Mutating a minibinder against a NusG-like domain

A methionine on a strand of the target lies among three aromatic side chains of a 64-residue minibinder. The target is a NusG-like N-terminal domain-containing protein from Bacteroidales.

Target sequence: MMKKWYALKVFYNRFSEIKATLSRDGIESYIPMKTRSYPQPDGEVVIRRVPLVAMLMFLRCDDDYISSLNSILDEKAMVYHRPGTQIPASIPDEEMDMFIMLTSSMEDGFEQIPYDDNLVKNAEKYRVTGGEYAGVVGYYRRIKKNKRLVIPFEGLLILVATNYIPKCYLQEIV

Starting binder: MKFKFTENDAQSDAWRLFLAIDAEDVTKEELEEALEEYKRRYPGEENKKYVDAFKEAIENKFKQ

A model of the two together, with the target as the first chain:
């Protein structure tokens, strides 16, 4: 029985309810989070953990579970399907493992961007050779006014732009 | 507006719509325009859940 990663859009801010349901069924799940600062009128800064991408979570399950999931979740969530089909889109384990590593270990300064071929076309490709992101491969692009490493997650239709990575940790490849 | 409905499939385009809400520099007006275009392309009752969910997501993003 092979388990695969799938993506889920969670409606009406029901993350806790759905995570409880999945946990009760013995289903591994992941909600990518980031740290956000909220300046207060008195100059104090409140720090909170918030979802990296609104309404997004992932689960790892077998084909039987994912096929029945819309019935289990009713109208509380949508399973991502391959475009133009009714087949749930699985995410390759290697892609998902990297996504978890990046989103769970980065404290701030990275962001999600909708997938855009123009950000990966004709861009120089780099491998990170040191630091906590060693082994990551991406494209070096200007996002807004800063150059960042952009990592495509095609199975998710997103790009992740890293925070600053020192040039000494970047090795051009291909 | 960089948002595009390219899939000709209501569920797949709903997924793309939901990805747009987290785009940096997106305005409430741009998201509302995208929602109205989605509704025009996919008017069936079966898609109302995506419309309602996205409308609430817009309101939550720009809550004052």
């Amino acid at each position: 029985m092979m388990k695969k990663w799938y993506a889920l859009k969670v409606f009406y801010n029901r993350f806790s309810e759905i995570k409880a349901t999945l946990s009760r069924d013995g289903i591994e799940s992941y909600i990518p989070m980031k740290t956000r600062s909220y300046p207060q009128p008195d100059g104090e800064v409140v720090i909170r953990r918030v979802p990296l991408v609104a309404m997004l979570m992932f689960l790892r399950c077998d084909d039987d579970y994912i096929s029945s999931l819309n019935s289990i979740l009713d109208e509380k969530a949508m399973v991502y399907h391959r475009p133009g089909t009714q087949i749930p889109a699985s995410i390759p384990d290697e892609e998902m493992d990297m996504f978890i590593m990046l989103t769970s270990s980065m404290e701030d300064g990275f962001e999600q961007i909708p997938y855009d071929d123009n950000l990966v076309k004709n861009a120089e490709k780099y491998r990170v050779t040191g630091g906590e992101y060693a082994g990551v491969v991406g494209y070096y692009r200007r996002i807004k006014k800063n150059k960042r490493l952009v990592i495509p997650f095609e199975g998710l239709l997103i790009l992740v732009a890293t925070n600053y990575i020192p040039k000494c940790y970047l090795q051009e490849i291909v | 507006m960089k948002f595009k409905f390219t899939e000709n499939d209501a569920q797949s385009d709903a997924w793309r719509l939901f990805l747009a809400i987290d785009a940096e520099d997106v305005t409430k007006e741009e998201l509302e325009e995208a929602l109205e275009e989605y509704k025009r392309r996919y008017p069936g009752e079966e898609n109302k859940k995506y419309v309602d969910a996205f409308k609430e997501a817009i309101e939550n993003k720009f809550k004052q």

This methionine, Met78, meets Trp15 and Phe18 from the binder's first helix and Tyr50 from its third. Each step below mutates the baseline, meaning the best binder design so far. All structures and binding effects here are model predictions, not experimental findings.

Step 1. Methionine in place of Ser12, isoleucine in place of Trp15 and valine in place of Leu19: by prediction, probably a far worse binder. In the baseline's first helix, Ser12 hydrogen-bonds to the backbone of target Gly84, Trp15 nestles among target Ala7, Leu56, Met78 and Tyr80, and Leu19 meets target Leu157 and Ile158. Smaller side chains at 15 and 19 may underfill this nonpolar surface, but the variant cannot be placed reliably.

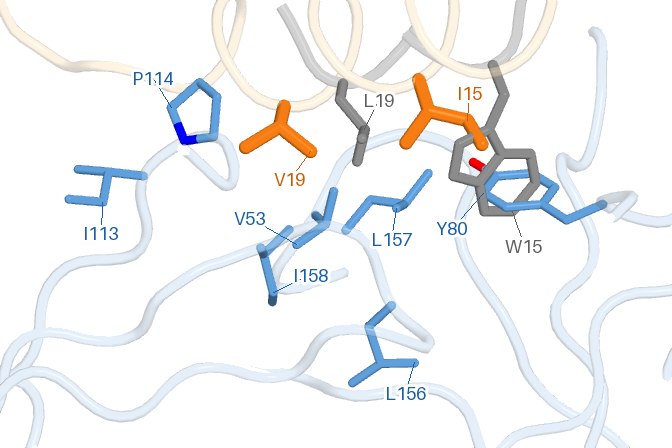
Isoleucine for Trp15 and valine for Leu19 near target Tyr80, Leu157 and Ile158, with old side chains gray, new ones orange and target residues blue. Only one of the repeated predictions is pictured each time, with dashes for its possible hydrogen bonds; the discussion ignores those that don't recur across predictions.

Step 2. The variant with glutamine in place of Ala14, glutamate in place of Ile21 and leucine in place of Glu24, modelled with the target, is seemingly a weaker binder. The two helix residues only graze the target, whereas loop residue Glu24 forms a salt bridge with target Lys144. Leucine cannot keep that pairing, a possible cause, although the new contacts are uncertain.

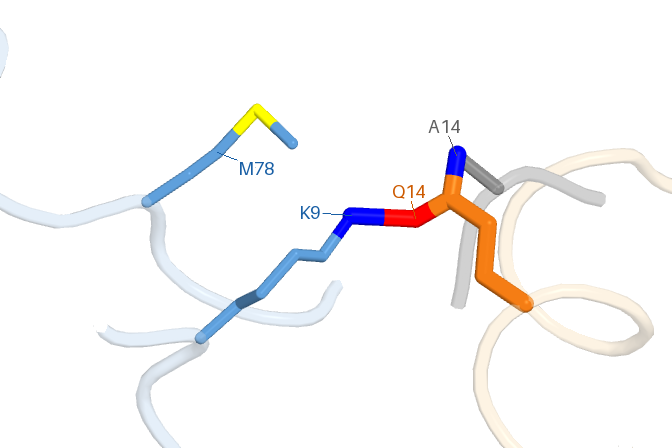
Glutamine for Ala14, beside target Lys9 and Met78.

Step 3. The predicted effect on binding of histidine in place of Asp9, isoleucine in place of Ala14 and leucine in place of Glu56, judged against the baseline, is a reduction. Loop residue Asp9 rests against target Gly84, and third-helix Glu56 against target Tyr12. No dependable complex emerges, and these modest contacts do not explain the loss.

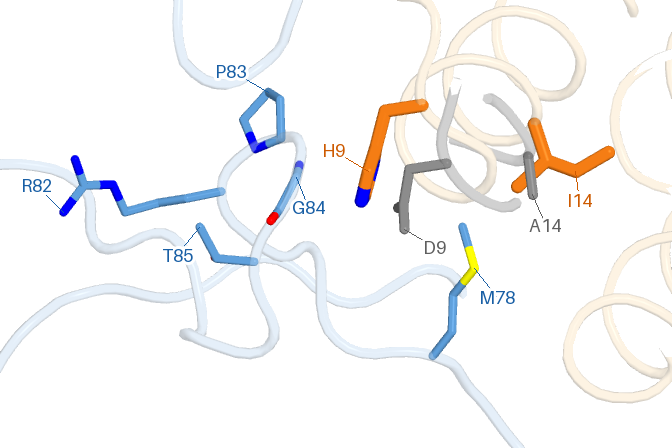
Histidine for Asp9 and isoleucine for Ala14, with target Met78, Pro83 and Gly84.

Step 4. If the binder takes on tyrosine in place of Trp15, methionine in place of Phe18 and asparagine in place of Glu24, its engagement with the target is expected to be severely impaired. Phe18 ordinarily lies against target Lys9, Phe11, Met55 and Met78. The variant, whose placement is unresolved, loses that ring, shrinks another and drops a charge, so no single mutation can be blamed.

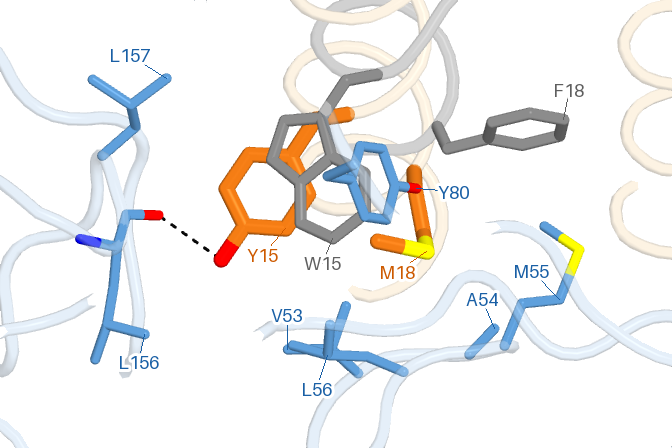
Tyrosine for Trp15 and methionine for Phe18, near target Met55, Leu56 and Tyr80.

Step 5. As far as predicted binding goes, isoleucine in place of Trp15, valine in place of Lys49 and isoleucine in place of Asp52 are highly detrimental. Lys49 and Asp52, on the third helix, merely brush target Tyr12. With no trustworthy structure to inspect, suspicion falls on losing the broad tryptophan ring, as in step 1.

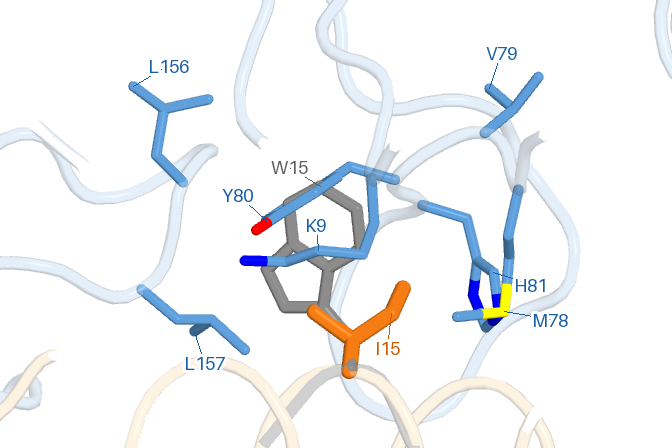
Isoleucine for Trp15, among target Met78, Tyr80 and Leu157.

Step 6. Methionine in place of Arg16, threonine in place of Phe18 and valine in place of Ala53: probably a much worse binder, the model predicts. Arg16 scarcely reaches target Leu157, but Phe18 and Ala53 both contact target Phe11. Small, polar threonine would cover that ring poorly, and both it and valine are mediocre helix formers, though where the variant sits is unclear.

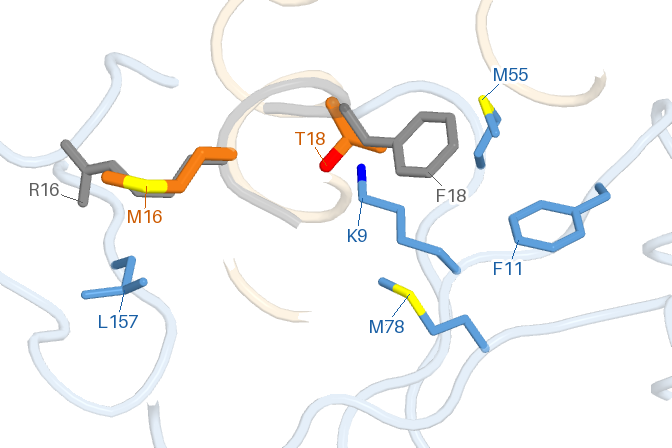
Threonine for Phe18 and methionine for Arg16, overlaid on the baseline pose near target Phe11, Met78 and Leu157.

Step 7. The variant with serine in place of Glu7, valine in place of Leu19 and alanine in place of Lys49 appears to bind more weakly when modelled. Loop residue Glu7 leans on target Pro83, and Leu19 on target Leu157 and Ile158. The shorter replacements may fall short of these partners, but no reliable arrangement confirms this.

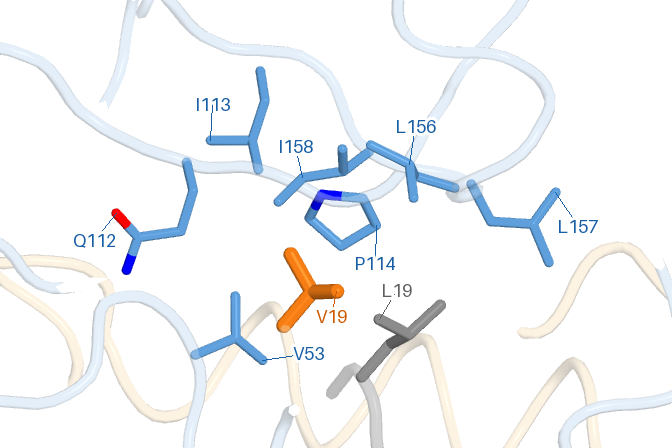
Valine for Leu19, with target Val53, Leu157 and Ile158.

Step 8. The computed effect on binding of proline in place of Phe18, lysine in place of Glu24 and leucine in place of Ala53 is a large reduction from the baseline. The complex is poorly defined, but chemistry suggests two causes. Proline removes an aromatic ring while disturbing the first helix, and lysine puts a positive charge near target Lys144.

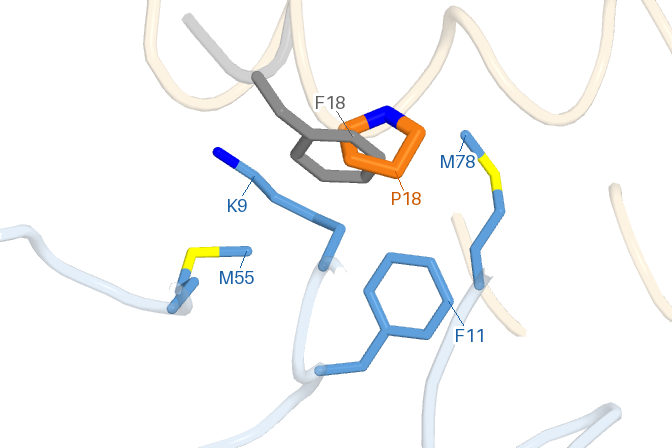
Proline for Phe18, beside target Lys9, Phe11, Met55 and Met78.

Step 9. If the binder takes on tryptophan in place of Glu7, methionine in place of Trp15 and asparagine in place of Lys49, its modelled engagement will likely be impaired. The loss is smaller than in earlier steps that replace Trp15. Flexible methionine may partly fill the space beside target Met78 and Tyr80, although the accompanying mutations and an uncertain placement leave this tentative.

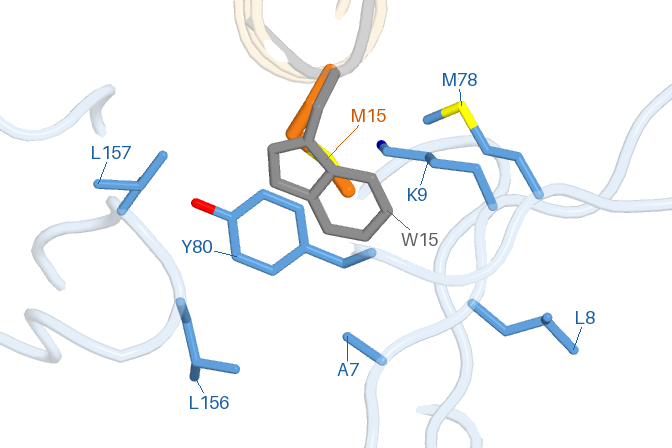
Methionine for Trp15, overlaid on the baseline pose among target Ala7, Met78 and Tyr80.

Step 10. As far as binding the target goes, aspartate in place of Glu24, tryptophan in place of Ala53 and aspartate in place of Glu56 are predicted to be beneficial. The shorter acid at 24 trades target Lys144 for salt bridges with target Lys34 and Arg36, while staying near the like charge of target Glu111. Trp53 extends the alanine's contact with target Phe11 to target Lys9 and Tyr12, from which Asp56 largely withdraws in the case of Tyr12. Elsewhere, binder Arg16 gains a hydrogen bond to the backbone of target Tyr115, and binder Asp25 meets target Lys144. Better charge pairing and wider aromatic coverage may both contribute. All three mutations enter the baseline.

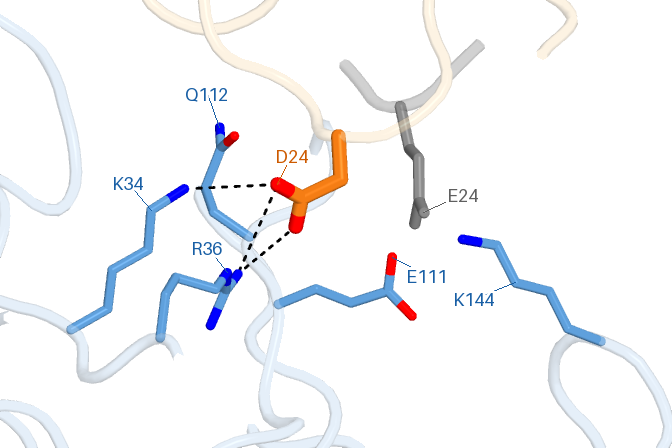
Aspartate for Glu24, with target Lys34, Arg36, Glu111 and Lys144.

Step 11. Leucine in place of Phe18, serine in place of Asp22 and asparagine in place of Asp56: by prediction, probably a far worse binder than the new baseline. There, Phe18 contacts target Lys9, while loop residue Asp22 touches target Val53 and hydrogen-bonds to the backbone of target Ala54. The variant finds no convincing position, perhaps because leucine lacks the flat ring and serine the reach of aspartate.

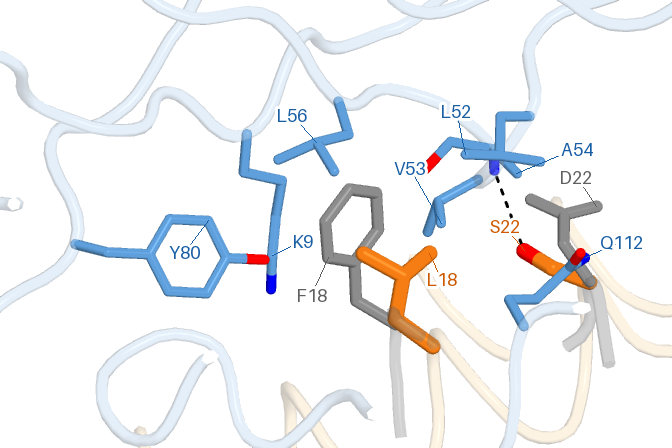
Leucine for Phe18 and serine for Asp22, near target Lys9, Val53 and Ala54.

Step 12. The variant with serine in place of Asp9, leucine in place of Trp15 and tyrosine in place of Trp53, modelled in complex, is seemingly a much weaker binder. Trp15 now supplements its packing with a hydrogen bond to the backbone of target Leu156, which a leucine side chain cannot make. Shrinking both tryptophans plausibly costs buried surface too, though the new contacts are unknown.

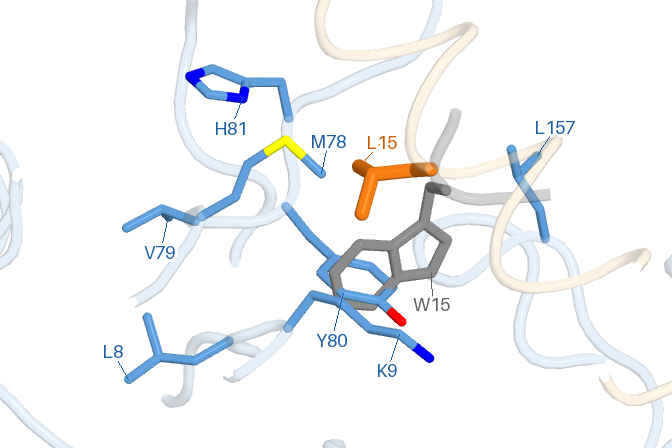
Leucine for Trp15, among target Met78, Tyr80 and Leu157.

Step 13. Judged against the baseline, the expected effect on binding of asparagine in place of Arg16, valine in place of Phe18 and glutamate in place of Ala23 is a steep reduction. Asparagine may be too short to reach target Tyr115, valine removes the ring, and glutamate adds charge where loop residue Ala23 meets target Pro114. The modelled complex is too uncertain to separate these explanations.

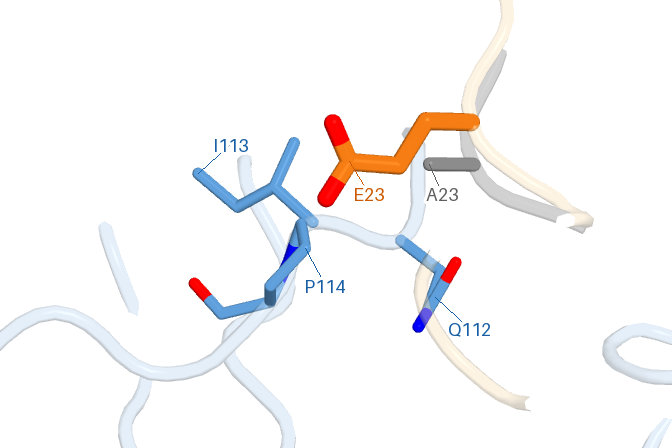
Glutamate for Ala23, overlaid on the baseline pose beside target Gln112, Ile113 and Pro114.

Step 14. If the binder takes on isoleucine in place of Arg16, arginine in place of Phe18 and leucine in place of Asp22, its engagement is predicted to be greatly impaired. Two side chains that hydrogen-bond to the target backbone become nonpolar, and a positive charge arrives near target Lys9. Either change could explain why no settled complex appears.

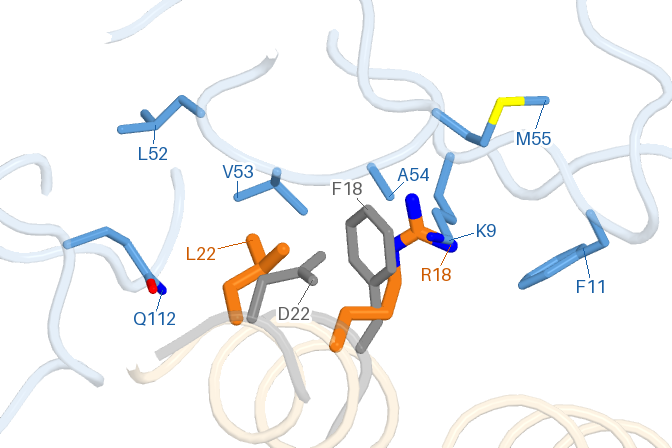
Arginine for Phe18 and leucine for Asp22, overlaid on the baseline pose near target Lys9, Phe11 and Ala54.

Step 15. For computed binding, arginine in place of Lys4, serine in place of Gln11 and glutamine in place of Phe18 are strongly detrimental. Loop residue Lys4 and first-helix Gln11 make only glancing contact with the target. Exchanging the phenyl ring for a polar amide therefore seems the likeliest cause, although the variant's geometry remains undetermined.

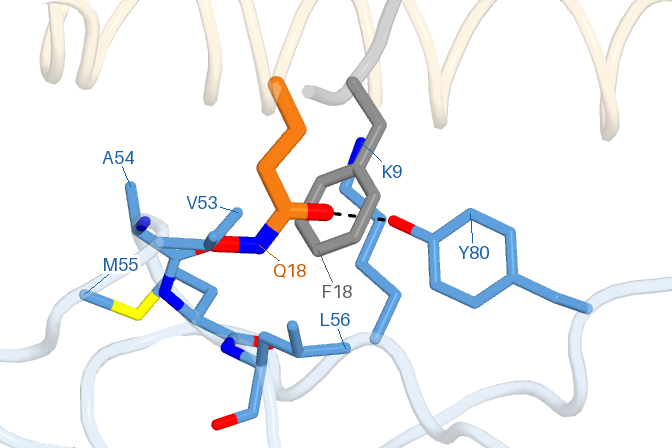
Glutamine for Phe18, with target Lys9, Met55 and Leu56.

Step 16. Tyrosine in place of both Lys4 and Asp9, with phenylalanine in place of Arg16: probably a much worse binder, according to the model. Trp15 and Phe18 remain, yet no credible placement results. Phenylalanine cannot supply the arginine's hydrogen bond to target Tyr115, and tyrosine at 9 may crowd the target loop around Gly84.

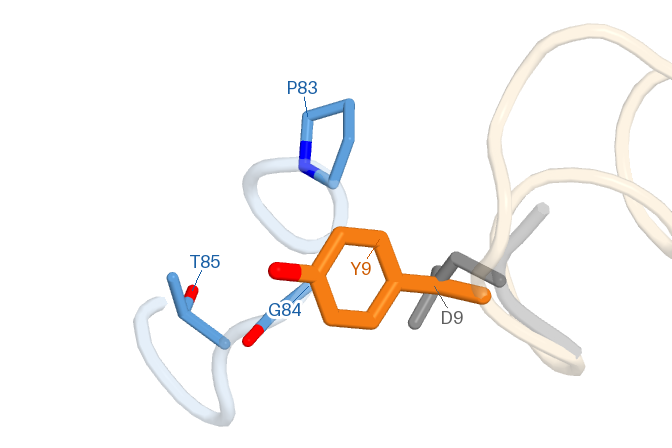
Tyrosine for Asp9, overlaid on the baseline pose beside target Pro83, Gly84 and Thr85.

Step 17. The variant with glutamate in place of Gln11, phenylalanine in place of Ala20 and leucine in place of Phe54, modelled with the target, is seemingly a far stronger binder. Where glutamine only skims the surface, Glu11 settles against target Met78 and His81, hydrogen-bonding to both the backbone and the side chain of the histidine. Phe20 lies on target Pro114, which alanine hardly reaches. Carboxylates are good hydrogen-bond acceptors and aromatic rings pair well with proline, so both mutations may help. Binder position 54 has no persistent target contact before or after, though an indirect effect is possible. Binder Arg16 also gains contact with target Pro114, and binder Trp53 a hydrogen bond to the backbone of target Glu75, while a few contacts lapse, including that of binder Ser12 with target Pro83. All three mutations are kept.

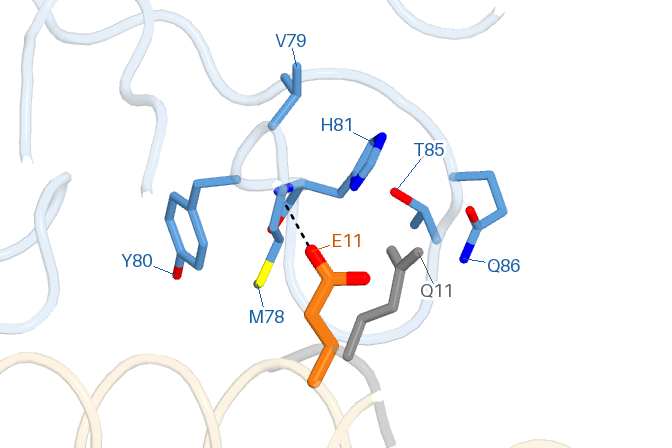
Glutamate for Gln11, near target Met78, His81 and Thr85.

The design from step 17 is the best overall and is predicted to bind far better than the start. It carries Glu11, Phe20, Asp24, Trp53, Leu54 and Asp56.

Final binder: MKFKFTENDAESDAWRLFLFIDADDVTKEELEEALEEYKRRYPGEENKKYVDWLKDAIENKFKQ

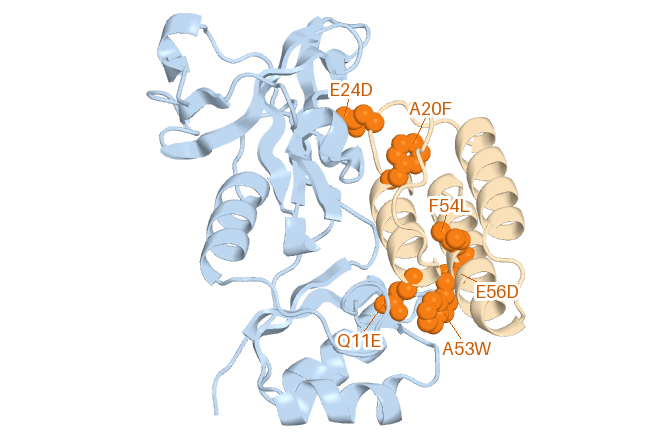
The whole final complex, with the target pale blue, the binder pale orange and side chains that differ from the start as orange spheres.

The predictions favor an aromatic core on the binder's first helix: Trp15 among target Ala7, Leu56, Met78, Tyr80 and Leu157, and Phe18 against target Lys9, Phe11 and Met78, supported by binder Leu19 on target Ile158. They also favor designs with large rings flanking this core, Phe20 on target Pro114 and Trp53 beside target Phe11 and Tyr12.

Around these, the favored polar side chains have specific partners. Binder Glu11 pairs with target His81, binder Arg16 and Asp22 with the target backbone at Tyr115 and Ala54, binder Asp24 with target Lys34 and Arg36, and binder Asp25 with target Lys144.

The predictions disfavor smaller side chains at binder positions 15 and 19, loss of the ring at 18, loss of the acids at 22 and 24, and replacement of Arg16. Because every step combines mutations, these preferences are inferences, best supported at positions 15 and 18, where varied replacements consistently accompany weaker predicted binding.